Designing a nanobody against Cyanophora acyl carrier protein

The target is acyl carrier protein from Cyanophora: MSLSEQAILEQDKNIVSNIVQDILCEQISIEKTELNLDLYIYEDLKIDSLDLVEIIKQIEEKFDIKIDDSKILYMNTLEEFIDFTLQTIYMKHGFEYLQNKQF

The starting nanobody, numbered sequentially rather than by an antibody scheme: QVQLVESGGGLVQAGGSLRLSCTASGYTGDFSIMAWYRQAPGKERELVAAISTDGSTYYADSVKGRFTISRDNTKNTVSLQMDSLKPEDTAVYYCNALLMEFRRFPMETFWGQGTQVTVSS

Predicted complex (target, then binder):
């Protein structure tokens, strides 16, 4: 992997991380300073099922993707949630999508 | 060192078929996504098809119903069956593999050198 490709992957993860965290914070009324990537989304943030549906819907709309409910529920940490979202983006839109789109 | 080697390209008449294959060497684990991209002269590279470890697939609208992606995880091989080929499918086809281990940092991606597909009318 070239250095530019590694930098792209890291930047893409940062883009997705920032957007996912913004959606989370708005939906459950918390500050970003309360989040870190090691948090257990369901246990530590105590998100109910209605919040989760709305969070997933907002992520799907933002990135024009469909998140597989049967798989996302197995993602326990915030980082796993972000990585699965990024994988879903790459599956539908390919590697270059996030760099070409303005967020 | 991971290397991806494509094969199966060539010249074919419109309506014909080709099967591309790509084998990864230098890595014994599973890639999260294996995919085919293509680039025609003067155009941007575009995603053609992708397949995840669990067999989930994606196809670009322009190839849906004509192309089939498959993978053999025991050999780290991805294939693209291309049927009903059209002149607009003419491009260099690249194999891509993405390693996304949720606890591994950084993520890694690898590209093949490409194989030419030419569809004549």
């Amino acid at each position: 992997m070239s250095l530019s490709e590694q930098a792209i992957l890291e930047q893409d993860k940062n883009i997705v991380s920032n957007i996912v965290q913004d959606i989370l914070c708005e939906q459950i009324s918390i500050e970003k300073t309360e989040l870190n990537l090691d948090l257990y989304i369901y246990e530590d943030l105590k998100i109910d099922s209605l919040d989760l549906v709305e969070i997933i819907k907002q992520i799907e709309e933002k990135f024009d993707i469909k998140i597989d409910d049967s798989k996302i529920l197995y993602m326990n940490t915030l980082e796993e949630f972000i990585d699965f979202t990024l994988q879903t983006i790459y599956m539908k839109h390919g590697f270059e999508y996030l760099q070409n789109k303005q967020f | 060192q991971v290397q991806l080697v494509e094969s199966g390209g060539g010249l074919v008449q419109a309506g014909g078929s080709l099967r591309l294959s790509c084998t990864a060497s230098g890595y014994t684990g599973d890639f999260s996504i294996m995919a085919w991209y293509r680039q025609a002269p003067g155009k941007e590279r575009e995603l053609v098809a992708a397949i995840s470890t669990d067999g989930s697939t994606y196809y670009a609208d322009s190839v849906k119903g004509r192309f089939t992606i498959s993978r053999d995880n025991t050999k780290n091989t991805v294939s693209l069956q291309m049927d009903s080929l059209k002149p607009e499918d003419t491009a260099v086809y690249y194999c891509n593999a993405l390693l996304m281990e949720f606890r591994r940092f950084p993520m890694e991606t690898f590209w093949g050198q490409g194989t030419q597909v030419t569809v004549s009318s």

All structures and effects on binding here are computed predictions, not measurements.

1. Problem: The binder's Tyr58, in CDR2, lies against the target's Met91 and Lys92 and hydrogen bonds to the Lys92 backbone. What is the net effect of Tyr58Trp on binding? Solution: A large predicted loss. The candidate has no reliable bound arrangement, perhaps because the broader indole ring cannot fit beside the target's backbone. The starting design stays.

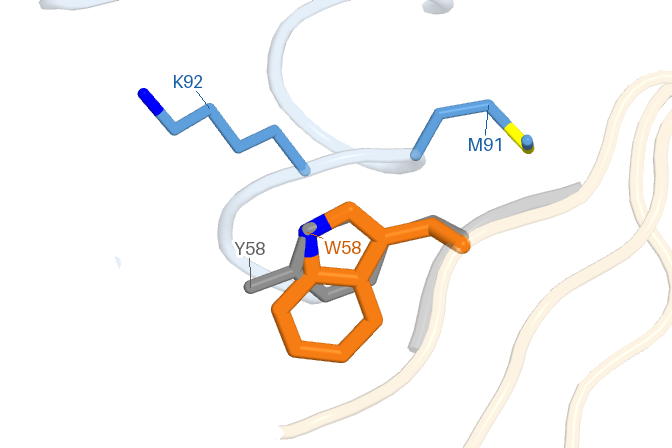
Tyr58Trp beside the target's Met91 and Lys92, with the old side chain gray, the new one orange and target residues blue. The close-ups each come from a single predicted structure, whose polar contacts are dashed; the description keeps to bonds found in a majority of the models.

2. Problem: The binder's Ile51, in CDR2, only grazes the target's Met91. Is Ile51Pro a stronger binder, a weaker binder or no change? Solution: A much weaker binder, as modelled. No convincing complex forms. Proline restricts the backbone and lacks an amide hydrogen, so it may distort the strand leading into the loop.

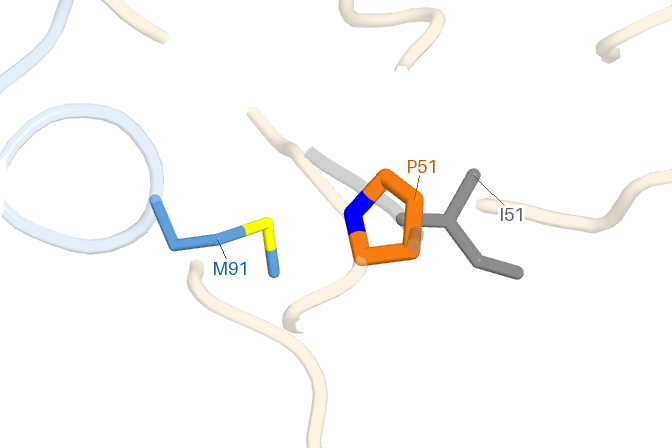
Ile51Pro, laid onto the earlier design's pose, near the target's Met91.

3. Problem: The binder's Thr109, in CDR3, rests against the target's Met1, Glu5, Leu9 and Phe95. Does Thr109Val bind less well than the starting design? Solution: No, it is predicted to bind better. Valine keeps the same neighbors, and the binder's Trp111 gains contact with Phe95. Trading a hydroxyl for a methyl preserves the shape and probably suits this largely hydrophobic patch. This candidate becomes the best design so far.

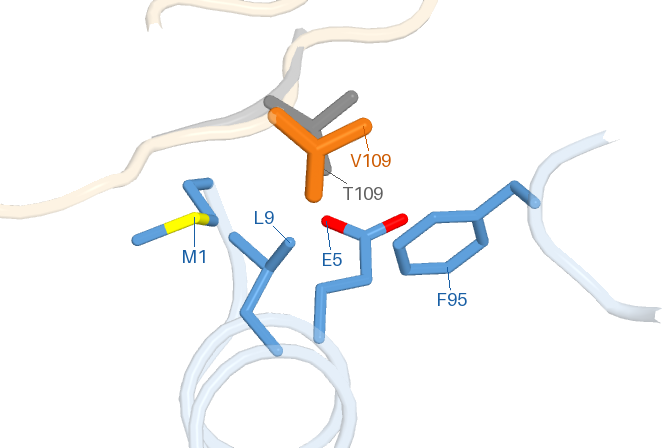
Thr109Val among the target's Met1, Glu5, Leu9 and Phe95.

4. Problem: The binder's Leu98, in CDR3, leans on the target's Tyr90. What would you expect from Leu98Val? Solution: Expect far weaker binding. Valine makes no consistent contact with the target. It is just as nonpolar but a carbon shorter, and likely cannot reach the aromatic ring. Leu98 stays.

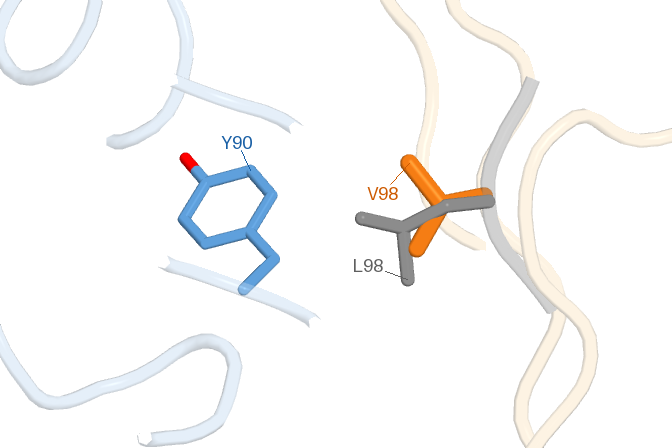
Leu98Val near the target's Tyr90.

5. Problem: The binder's Met107, in CDR3, touches the target's Leu9, Lys13 and Leu86. Suppose Met107Val is introduced: what happens to binding? Solution: It is predicted to weaken sharply. Valine holds on to Leu9 but loses Lys13 and Leu86. A short, branched side chain seems unable to span this site, and the swap is dropped.

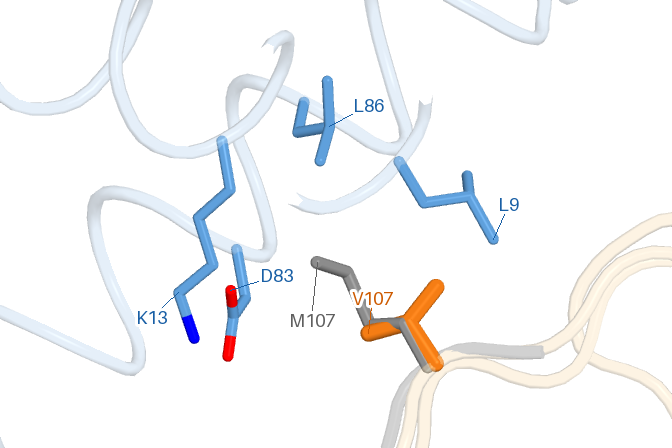
Met107Val with the target's Leu9, Lys13, Asp83 and Leu86.

6. Problem: Back at the binder's Ile51, which skims the target's Met91, what is the net effect of Ile51Trp? Solution: A net loss in predicted binding. Tryptophan also hardly meets Met91, while the binder's Asp54 gains packing against the target's Lys71. These contacts do not explain the loss; the bulky ring may disturb how CDR2 sits.

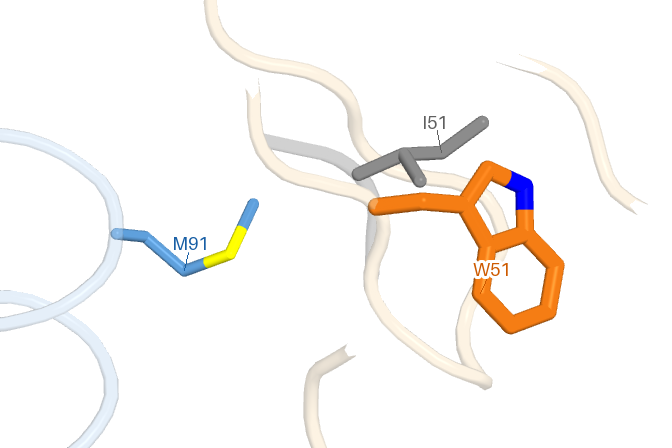
Ile51Trp near the target's Met91.

7. Problem: In the best design so far, Ser56 of CDR2 makes only glancing contact with the target's Lys71 and Met91. Where does Ser56Trp belong: stronger, weaker or unchanged? Solution: Much weaker, by prediction. The candidate finds no dependable way to dock. A large aromatic ring is plausibly a poor match for a spot bordered by charged side chains.

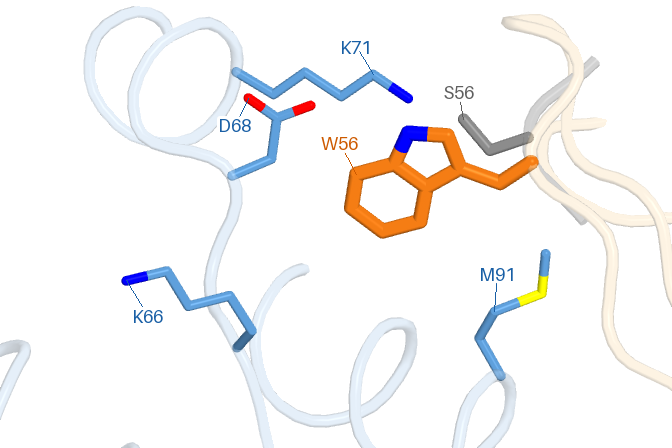
Ser56Trp with the target's Lys66, Asp68, Lys71 and Met91.

8. Problem: The binder's Ser52, in CDR2, sits against the target's Met91. Does Ser52Trp bind less well than the best design so far? Solution: Yes, far less well in the model. Its placement on the target becomes uncertain. Serine already reaches Met91, so there is probably no room for something as big as tryptophan.

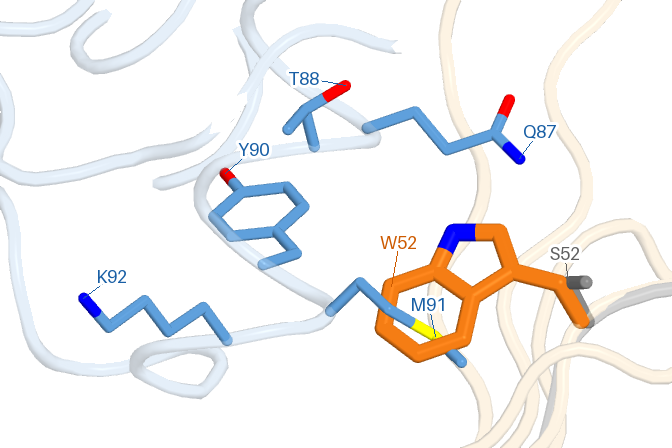
Ser52Trp, laid onto the earlier design's pose, with the target's Gln87, Thr88, Tyr90, Met91 and Lys92.

9. Problem: The binder's Met107 spans the target's Leu9, Lys13 and Leu86. What would you expect from Met107Arg? Solution: Expect roughly unchanged binding. Arginine forms a salt bridge with the target's Asp83, but gives up methionine's packing and brings its positive charge near Lys13. The binder's Trp111 also loses contact with the target's Phe95. Gains and losses appear to cancel, with arginine's length providing a reach that valine lacks. Met107 is kept.

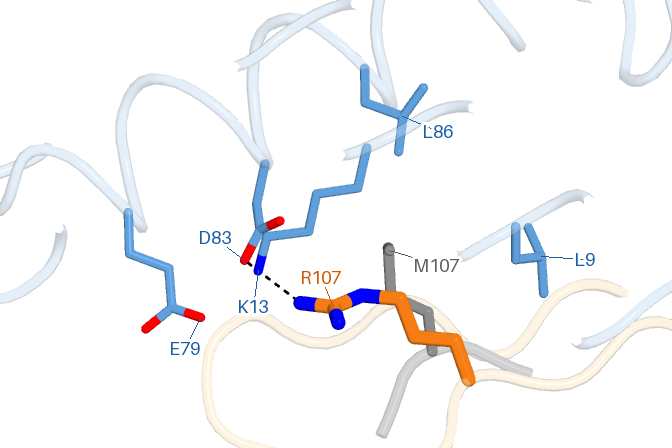
Met107Arg with the target's Leu9, Lys13, Glu79, Asp83 and Leu86.

10. Problem: The binder's Ser56 brushes the target's Lys71 and Met91. Suppose it is swapped to give Ser56Lys: what happens to binding? Solution: It is predicted to weaken. The new lysine retains a faint contact with Met91 and none with Lys71. Repulsion between the positive charges is a likely reason, and the swap is set aside.

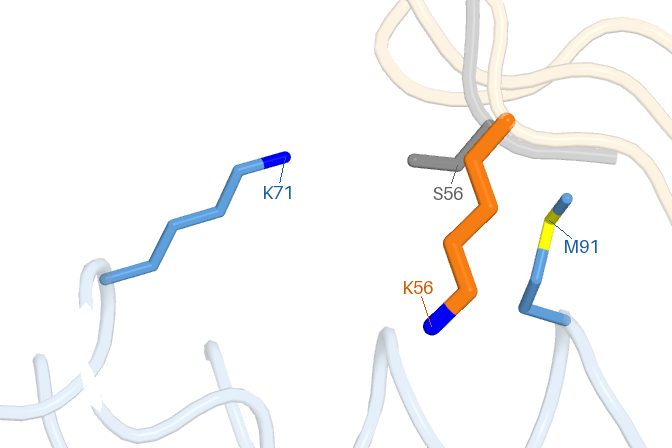
Ser56Lys near the target's Lys71 and Met91.

11. Problem: The binder's Phe110, in CDR3, scarcely meets the target's Met1. What is the net effect of Phe110Tyr? Solution: Essentially no net effect is predicted. Tyrosine settles more fully against Met1, but extra contact with a chain end, which is often mobile, may be worth little. Phe110 remains.

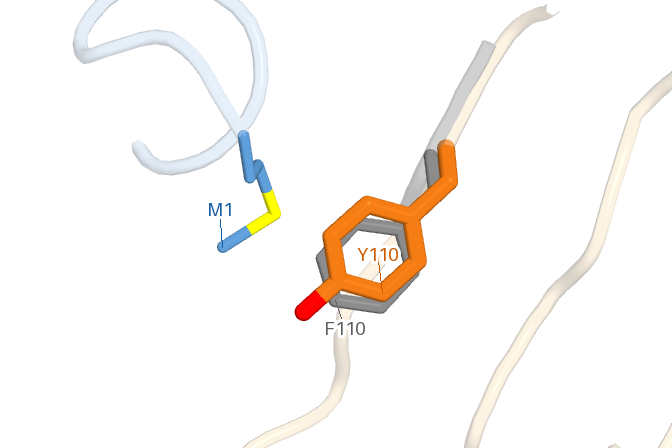
Phe110Tyr beside the target's Met1.

12. Problem: The binder's Ile33, in CDR1, nestles against the target's Gln87, Tyr90 and Met91. Sort Ile33Val into a bin: stronger, weaker or no change. Solution: No real change in computed binding. Valine keeps Gln87 and Met91 but loses Tyr90, and the binder's Val109 slips away from the target's Leu9. Tolerance here may reflect the fact that valine preserves isoleucine's branched, nonpolar character. With nothing gained, Ile33 stays.

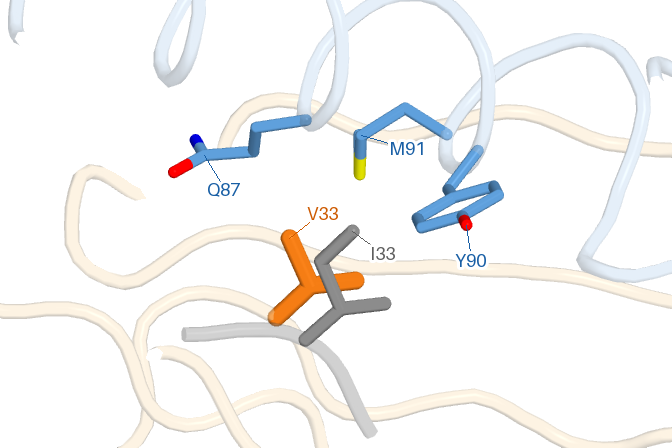
Ile33Val with the target's Gln87, Tyr90 and Met91.

13. Problem: The binder's Ile51 has only its light contact with the target's Met91. Does Ile51Leu bind less well than the best design so far? Solution: Yes, it is predicted to bind less well. Leucine grazes Met91 too, and the binder's Asp54 again picks up packing against the target's Lys71, so the contacts offer no explanation. With proline, tryptophan and leucine all losing, isoleucine's particular shape probably supports CDR2 from within.

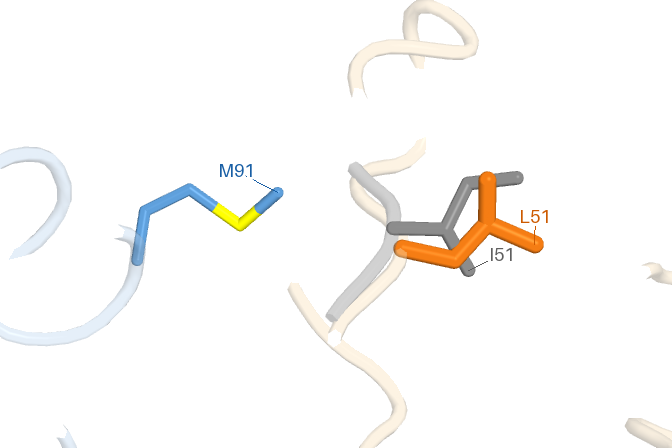
Ile51Leu near the target's Met91.

14. Problem: The binder's Tyr58 lies along the target's Met91 and Lys92. What would you expect from Tyr58Met? Solution: Expect weaker binding. Methionine touches the same residues, so lost neighbors are not the explanation. It is a poor hydrogen bonding partner, however, and nonpolar contact alone may be insufficient beside this stretch of target backbone. The swap is not kept.

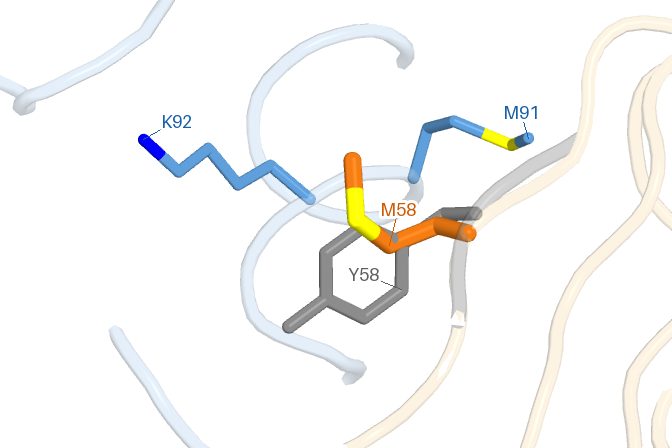
Tyr58Met against the target's Met91 and Lys92.

15. Problem: The binder's Ser56 sits just within reach of the target's Lys71 and Met91. Suppose Ser56Asp is introduced: what happens to binding? Solution: It is predicted to improve. Aspartate forms a salt bridge with Lys71, which apparently outweighs the nearby negative charge of the target's Asp68. A compact acid suits this site in a way that neither lysine nor tryptophan seems to. Asp56 joins Val109 in the best design so far.

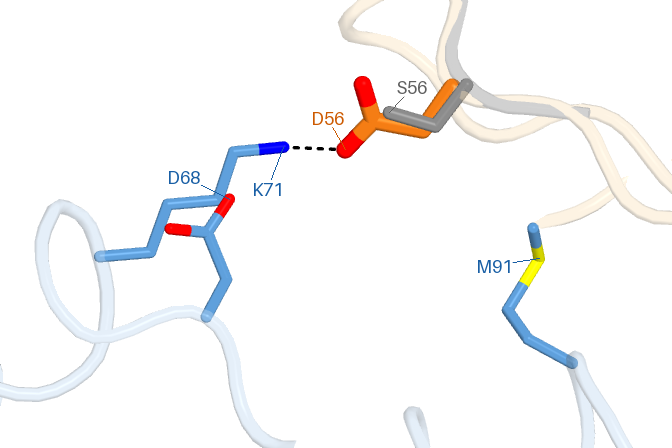
Ser56Asp with the target's Asp68, Lys71 and Met91.

16. Problem: In that design, the binder's Tyr58 contacts the target's Met91 and Lys92 and hydrogen bonds to the Lys92 backbone. What is the net effect of Tyr58Asn? Solution: A net gain in predicted binding. Asparagine gives up the ring's packing but hydrogen bonds to the backbones of both Met91 and Lys92. Given the results for tryptophan and methionine, well placed polar contacts likely matter more here than bulk. The swap is carried forward.

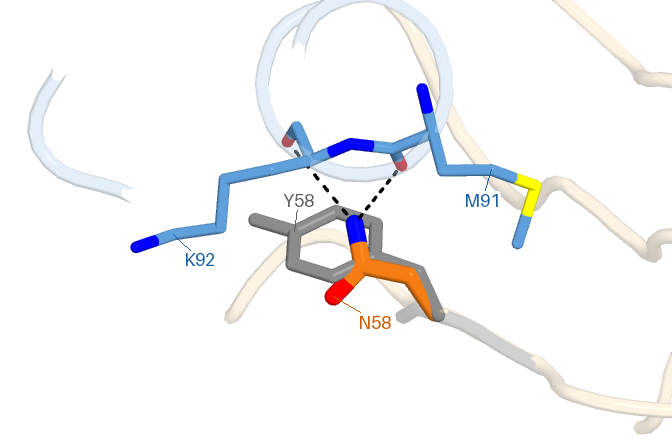
Tyr58Asn beside the target's Met91 and Lys92.

The best design overall is Ser56Asp/Tyr58Asn/Thr109Val, with a confidently modelled interface and predicted binding far better than the starting nanobody's.

Its sequence is: QVQLVESGGGLVQAGGSLRLSCTASGYTGDFSIMAWYRQAPGKERELVAAISTDGDTNYADSVKGRFTISRDNTKNTVSLQMDSLKPEDTAVYYCNALLMEFRRFPMEVFWGQGTQVTVSS

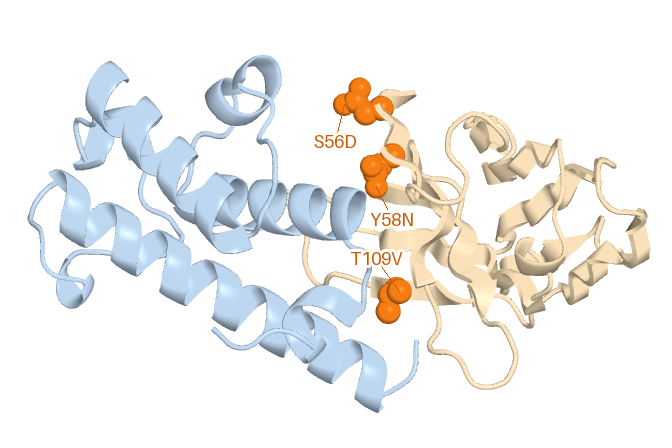
The final complex, with the target pale blue, the binder pale orange and the side chains that differ from the start as orange spheres.

So what does this target want? The predictions favor nonpolar side chains along its helical surface. The binder's Leu98 needs its reach to the target's Tyr90, and position 107 needs length, with methionine and arginine faring about equally. Valine at 109 suits the target's patch of Met1, Leu9 and Phe95, while position 33 accepts isoleucine or valine against Gln87 and Met91. The binder's Met100 and Phe102 add packing, and its Arg45 and Arg103 pair with the target's Glu96 and Glu80, though no swap tests these.

In CDR2, the predictions favor compact, polar side chains facing the target: serine at 52 against Met91, aspartate at 56 joining the binder's Asp54 at Lys71, and asparagine at 58 bonding to the backbone of Met91 and Lys92. They argue against tryptophan at any of these positions, a positive charge at 56, shortening 98 or 107 to valine, and replacing the binder's Ile51, however little it touches the target.